The target is a DUF2442 domain-containing protein from Bifidobacterium.

Target sequence: MIEINGIMYASNPTPEIKVTAARTTGDHILLVTFSTGETRLVDATEWYDSPAFRPLQDEDVFENFEIDHGVLTWENGDVDISPTYLYDHSYEYSTIR

Starting nanobody, numbered sequentially rather than by an antibody scheme: QVQLQESGGGLVQPGGSLRLSCAASGFTFSKSEMGWVRQAPGEGREWVSAINPSGKRTYYADSVKGRFTIARDNVKNTLYLLMDSLKSDDTAVYYCARVALILAGNKFEFDYWGQGTQVTVSS

This is the structural model for those sequences.
Amino acid sequence: MIEINGIMYASNPTPEIKVTAARTTGDHILLVTFSTGETRLVDATEWYDSPAFRPLQDEDVFENFEIDHGVLTWENGDVDISPTYLYDHSYEYSTIR
Amino acid sequence: QVQLQESGGGLVQPGGSLRLSCAASGFTFSKSEMGWVRQAPGEGREWVSAINPSGKRTYYADSVKGRFTIARDNVKNTLYLLMDSLKSDDTAVYYCARVALILAGNKFEFDYWGQGTQVTVSS
Repeated sequence: MIEINGIMYASNPTPEIKVTAARTTGDHILLVTFSTGETRLVDATEWYDSPAFRPLQDEDVFENFEIDHGVLTWENGDVDISPTYLYDHSYEYSTIR
Repeated sequence: QVQLQESGGGLVQPGGSLRLSCAASGFTFSKSEMGWVRQAPGEGREWVSAINPSGKRTYYADSVKGRFTIARDNVKNTLYLLMDSLKSDDTAVYYCARVALILAGNKFEFDYWGQGTQVTVSS
């Protein structure tokens, strides 16, 4: 990380993160294991302002997910989310409790 | 209300450099992914670069990799784009934008935009 005039510049991106496992506890919450070795809590309700994710408000749609080449997907791949975005917006499981 | 105000655009010769700035207010800047989008005359909007909340993860369109550098200052709530080795193809209005979501394959959904700043690269 490079700083210029008090501005922090990222000179190289971090390695790409992948999803290795996921399960739901219900109520639009996922426990997601990432290639970092961490399992983190994800609140899918944070996505529902996006039209692409509106179908996931249906619990049956939300629960019917797959992991495709390290990417969490729904609706047979029609809906997906960046693993790095997911990780950056996830919560430490013990921190939430 | 979300407000994004860009500055730093101008006229520059090919090979030149510019630094764009974006002042952000009305939301928690330090918790949001931010990005730059550009629109050339007669074209649709094209994402240019994005940065995660901490600044450790950056994204660049292939057309600008190695020439542009995105940065953020979470104390001043300011987003930056350092543009080096500018080409005529970089001529566009550049918008500061807030990322709503990132889809797989580096597809960015943006929900708020500034008014834009004109960058013109001509000999």

All structures and binding effects here are model predictions, so experiments might show something different.

Trial 1 concerns the binder edit Asn52Lys, and predicted binding worsens relative to the starting design, which is the first reference. Asn52, in CDR2, hydrogen bonds to target Asp88. Lysine could in principle pair with that carboxylate, but the variant has no reliable bound structure. Its long side chain may fit poorly where a short amide reaches the partner.

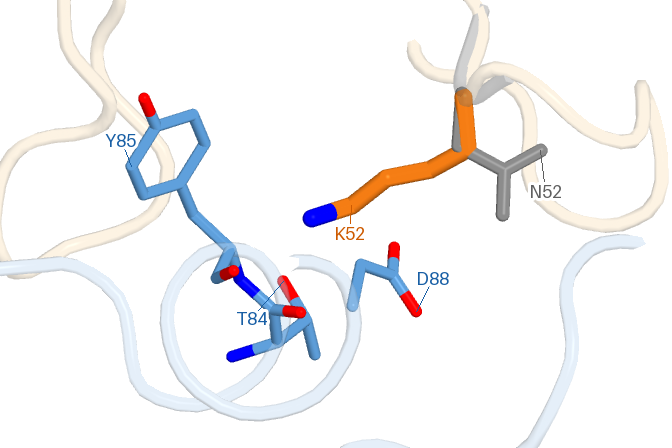
Asn52Lys overlaid on the reference pose near target Thr84, Tyr85 and Asp88, with the old side chain gray, the new one orange and target residues blue. Here and below, any dashes link polar atoms that lie close in one sampled model; only those that persist from model to model count as bonds in the text.

In trial 2, the Asn52Ser variant is predicted to underperform the reference in binding. Serine is small and can form hydrogen bonds, but it may be too short to reach target Asp88, although the modeled complex is too uncertain to confirm this. With both a longer and a shorter replacement faring worse, asparagine's geometry seems to matter, and Asn52 stays.

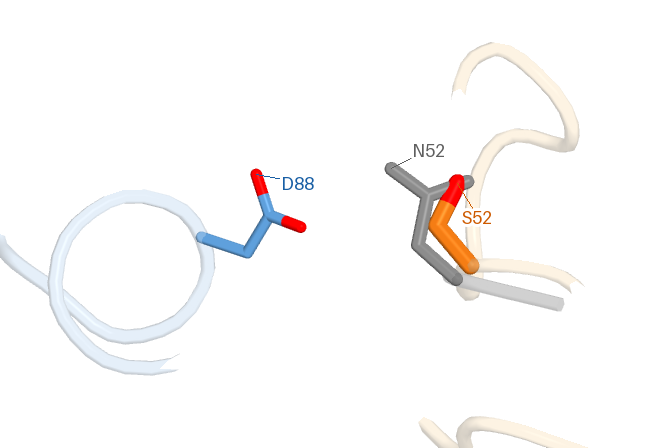
Asn52Ser beside target Asp88.

In the presence of Lys56Tyr/Tyr59Phe, trial 3, modeled binding appears essentially unaffected. In CDR2, Lys56 only grazes target Ala10, Asn12 and Thr14, while the tyrosine replacing it rests against target Met1. Binder residue 59 brushes target Thr84 with or without its hydroxyl. These look like peripheral contacts, and neither edit is kept.

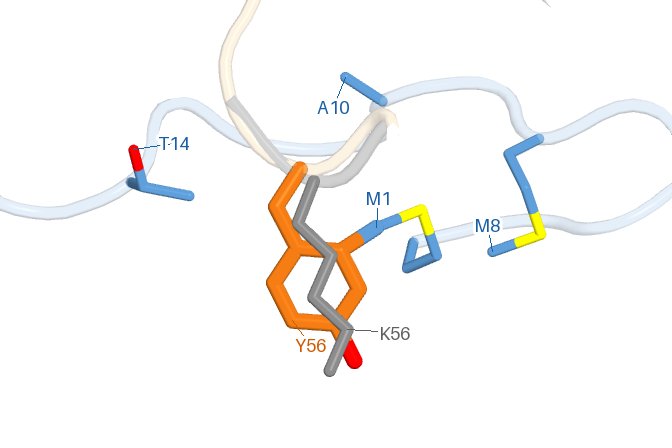
Lys56Tyr with target Met1, Met8, Ala10 and Thr14.

Evaluating Glu33Asn/Gly55Arg in trial 4 suggests poorer predicted binding. Glu33, in CDR1, lies against target Tyr85 and His89 and hydrogen bonds to the histidine, despite sitting near the like charge of target Asp88. Gly55, in CDR2, has only a glancing contact with target Ala10. The variant cannot be placed with confidence. Asparagine may lack glutamate's reach, or arginine may crowd a site that had no side chain, and this trial cannot separate the two.

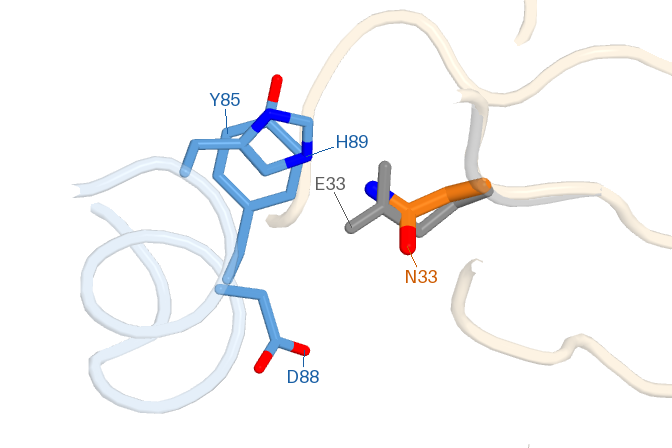
Glu33Asn overlaid on the reference pose, with target Tyr85, Asp88 and His89.

When Leu101Val is modeled in trial 5, the complex is stabilized. Leu101, in CDR3, sits among the aromatic rings of target Trp47, Phe53 and Tyr85. Valine keeps the latter two contacts, loses the tryptophan, and the binder shifts its position. The lost contact does not explain the gain, but a different hydrophobic shape may let the loop settle more comfortably. This variant becomes the reference.

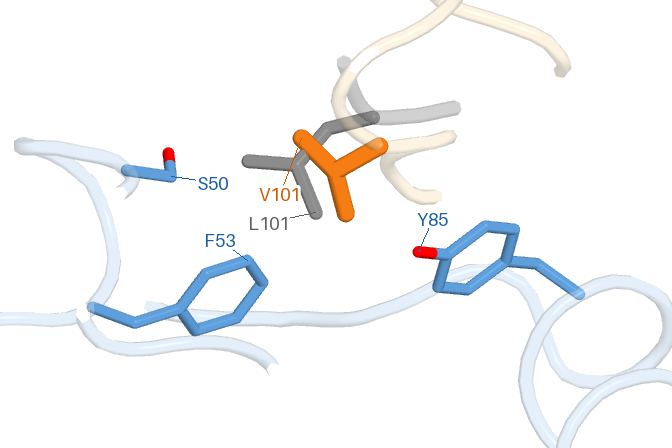
Leu101Val with target Ser50, Phe53 and Tyr85, the earlier binder superimposed on the new pose.

Trial 6 concerns Glu33Asp/Ile102Asp, and predicted binding worsens sharply. Ile102, in CDR3, makes a backbone-to-backbone hydrogen bond with target Ser82 and nestles against that serine and target Tyr85. No dependable pose emerges for the variant. Aspartate at 102 would probably put a charge where it is partly shielded from water, while aspartate at 33 keeps the charge near target Asp88 with less reach toward His89. Either could be costly.

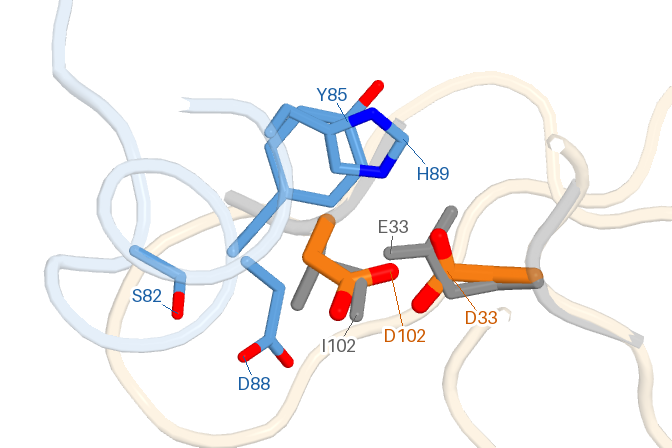
Glu33Asp/Ile102Asp overlaid on the reference pose, with target Ser82, Tyr85, Asp88 and His89.

The Lys107Met variant of trial 7 falls short of the reference in computed binding. This CDR3 lysine has no consistent target partner in the reference, and the variant's placement is uncertain, so the contacts do not explain the loss. Lys107 is retained.

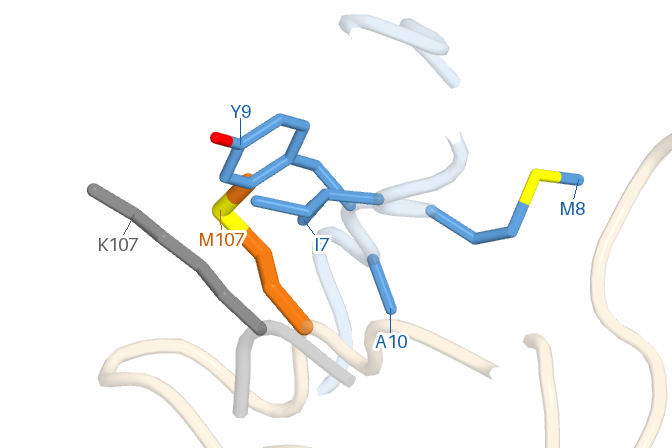
Lys107Met overlaid on the reference pose, near target Ile7, Met8, Tyr9 and Ala10.

With Tyr59Arg/Phe108Trp in trial 8, modeled binding appears greatly diminished. Binder Tyr59 only skims target Thr84, and Phe108, in CDR3, makes no persistent contact at this stage. These sparse contacts do not account for so large a drop, and the variant offers no trustworthy structure. The added charge or the larger ring might disturb how the loops sit.

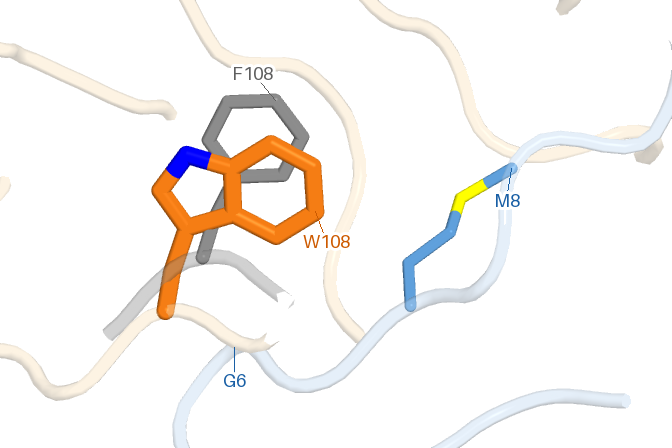
Phe108Trp near target Gly6 and Met8.

For Glu33Gln/Glu109Tyr, trial 9, the calculation suggests much poorer binding. Glutamine keeps the length of Glu33 and removes its charge, which might ease repulsion from target Asp88 but also alter the hydrogen bond to His89. Tyrosine puts a bulky ring in place of Glu109, the CDR3 residue that hydrogen bonds to target Ser50. The new contacts cannot be read reliably, and the loss cannot be assigned to either edit alone.

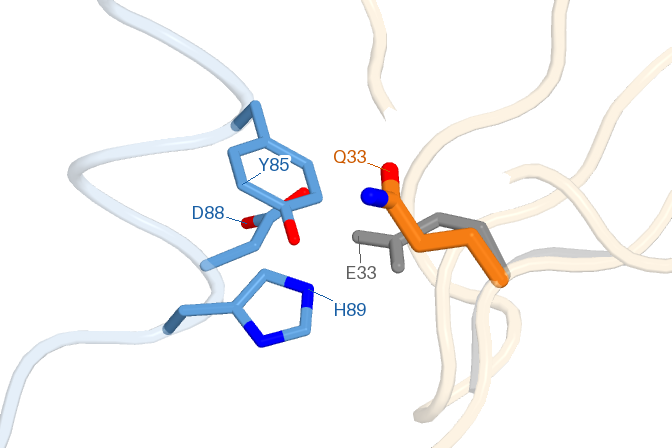
Glu33Gln overlaid on the reference pose, with target Tyr85, Asp88 and His89.

When Glu109Gln/Phe110Ala is modeled in trial 10, the complex is destabilized. A neutral amide may be a weaker partner for target Ser50 than the carboxylate of Glu109. Neighboring Phe110 has no stable contact with the target in the reference, though its ring could help support CDR3. Both ideas remain tentative because the variant's binding mode is unresolved. The reference still carries only Leu101Val.

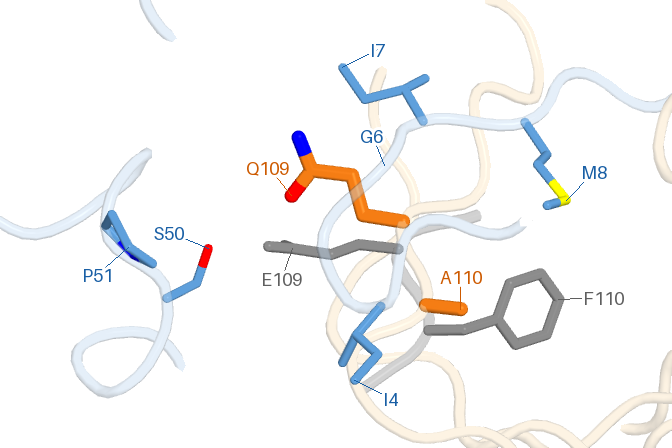
Glu109Gln/Phe110Ala with target Ile4, Gly6, Ile7, Met8, Ser50 and Pro51.

The edit in trial 11 is Ile102Val, and predicted binding improves. Valine preserves the main-chain hydrogen bond with target Ser82 and the packing against Ser82 and Tyr85, so the contacts alone do not explain the gain. Both side chains are nonpolar and beta-branched, a shape that favors an extended backbone, and the smaller may simply fit with less strain. Val102 joins Val101 in the new reference.

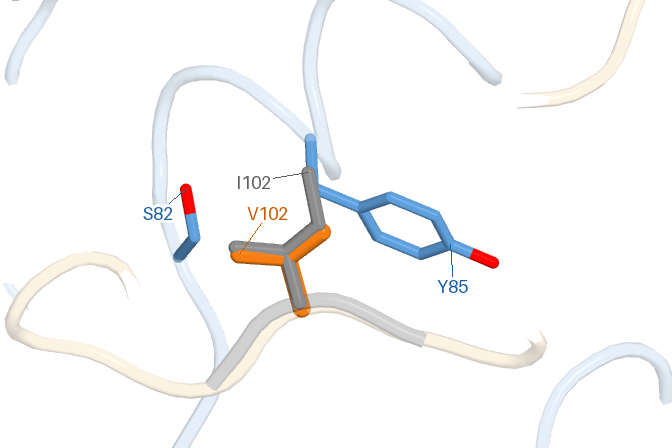
Ile102Val against target Ser82 and Tyr85.

In trial 12, the Leu103Tyr variant is predicted to bind far less well than the reference. Leu103, in CDR3, leans on target Phe53, whereas the tyrosine variant finds no convincing docked arrangement. The larger, more rigid side chain may be hard to accommodate in this particular sequence background. The edit is not carried forward from this trial.

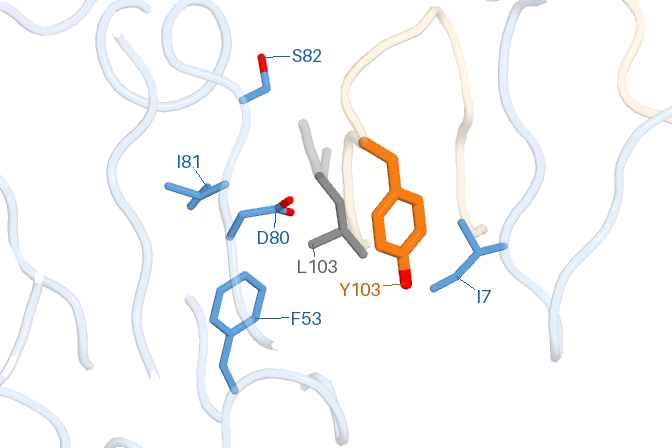
Leu103Tyr overlaid on the reference pose, with target Ile7, Phe53, Asp80, Ile81 and Ser82.

In the presence of Lys31Arg/Val101Met, trial 13, computed binding appears enhanced. In CDR1, Lys31 scarcely reaches target His89, while arginine forms a salt bridge with target Glu46 and a hydrogen bond to Tyr91. In the current reference, Val101 contacts target Phe53, Ile81 and Tyr85. Methionine keeps these and extends to target Trp47, as suits a flexible nonpolar chain among aromatic rings. Either edit could supply the gain, and both enter the reference.

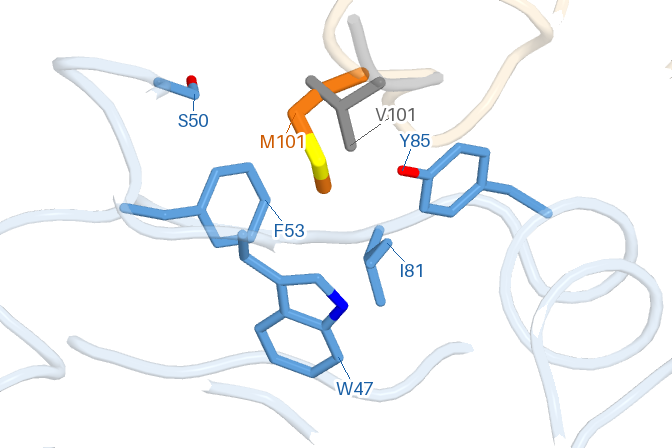
Val101Met among target Trp47, Ser50, Phe53, Ile81 and Tyr85.

Modeling Met101Ile in trial 14 suggests roughly unchanged binding. Isoleucine meets the same target residues as methionine: Trp47, Phe53, Ile81 and Tyr85. The patch seems to accept more than one aliphatic shape, although the earlier advantage of valine over leucine warns against judging by size alone. Met101 stays.

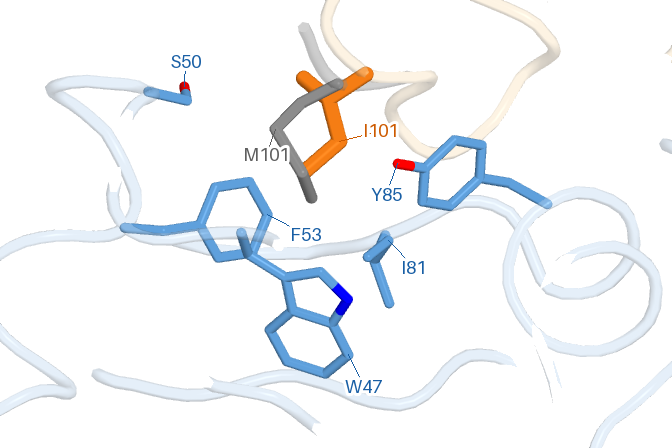
Met101Ile among target Trp47, Ser50, Phe53, Ile81 and Tyr85.

When Lys56Asp/Leu103Tyr is modeled in trial 15, the complex is stabilized. Tyr103 keeps leucine's contact with target Phe53, adds packing against Ala52 and hydrogen bonds to Ser50, a good use of a ring with a polar tip. Binder residue 56 has no lasting target contact as either lysine or aspartate, though reversing its charge could act at a distance. The same tyrosine fares badly in trial 12, so its effect appears to depend on context. Nearby Met101, Arg31 or Asp56 could make the difference, and no variant isolates which. Both edits pass into the reference.

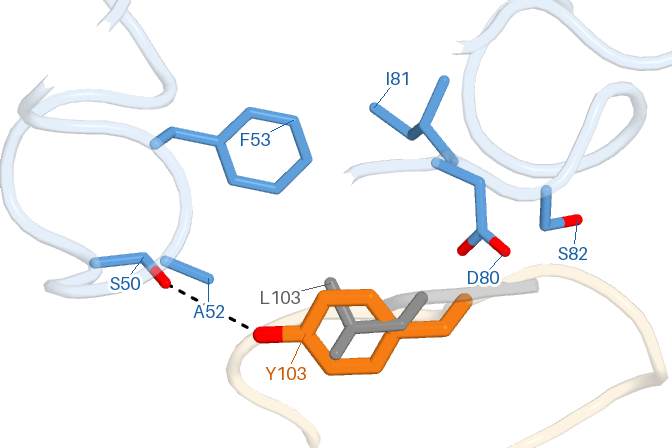
Leu103Tyr with target Ser50, Ala52, Phe53, Asp80, Ile81 and Ser82.

Trial 16 concerns Tyr103Asn/Ala104Leu, and predicted binding worsens greatly. Asparagine lacks the ring and reach with which Tyr103 engages target Ser50, Ala52 and Phe53. Ala104, also in CDR3, tucks against target Val71 and Asp80 and hydrogen bonds to Asp80 through its backbone, a close approach that leucine might obstruct. Without a credible structure for the variant, lost packing and crowding are both plausible. Neither edit is kept.

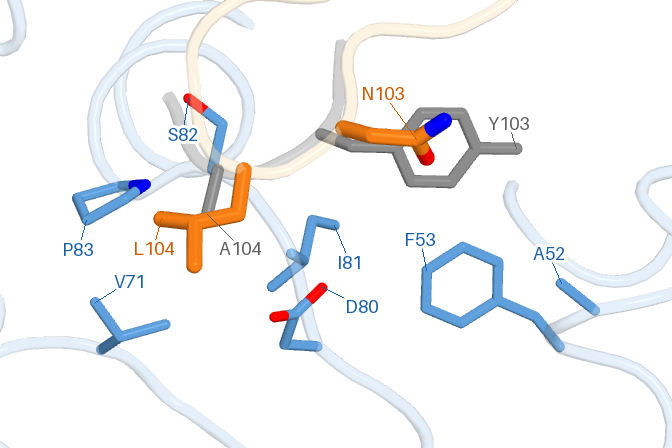
Tyr103Asn/Ala104Leu with target Ala52, Phe53, Val71 and Asp80 through Pro83.

The best design overall is that of trial 15. It differs from the start by Lys31Arg/Lys56Asp/Leu101Met/Ile102Val/Leu103Tyr and is predicted to bind far better, with a confidently modeled interface.

Final sequence: QVQLQESGGGLVQPGGSLRLSCAASGFTFSRSEMGWVRQAPGEGREWVSAINPSGDRTYYADSVKGRFTIARDNVKNTLYLLMDSLKSDDTAVYYCARVAMVYAGNKFEFDYWGQGTQVTVSS

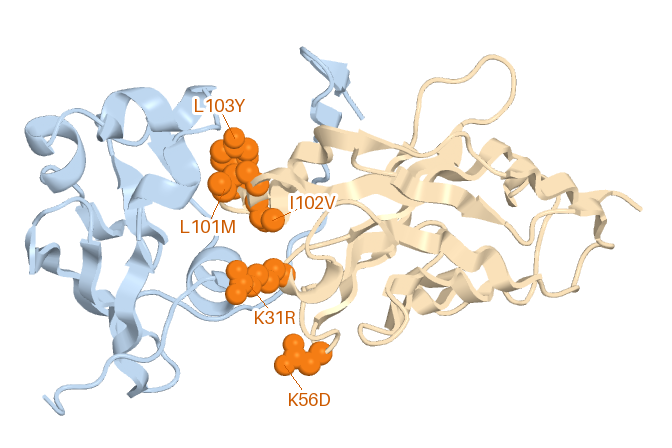
The whole final complex, with the target pale blue, the binder pale orange and the side chains that differ from the start as orange spheres.

For this target, the predictions favor an interface built around binder residues 101 to 104. Position 101 suits methionine or isoleucine, filling the patch formed by target Trp47, Phe53, Ile81 and Tyr85. Position 102 suits a compact valine whose backbone pairs with target Ser82. Position 103 needs a nonpolar surface against target Phe53, and tyrosine can add a hydrogen bond to Ser50, but only in a compatible background. At 104, alanine lets the backbone approach target Asp80.

Beside this core, the predictions favor keeping Asn52 opposite target Asp88 and Glu33 against target Tyr85 and His89, although Glu33 is only ever changed alongside another residue. In the final model, binder Val37, Phe110 and Trp113 also cover target Met8, binder Lys107 lies against target Tyr9, and binder Trp47 and Phe108 meet target Ala10. The polar links seen earlier from Arg31 and Glu109 are not among the final contacts, so they are less certain anchors.

The predictions argue against lysine or serine at binder position 52 and methionine at 107. With the caution due to paired edits, they also disfavor a negative charge at 102, a short polar residue at 103, added bulk at 104, and replacing residues 108 to 110, even where a model shows them making little contact with the target.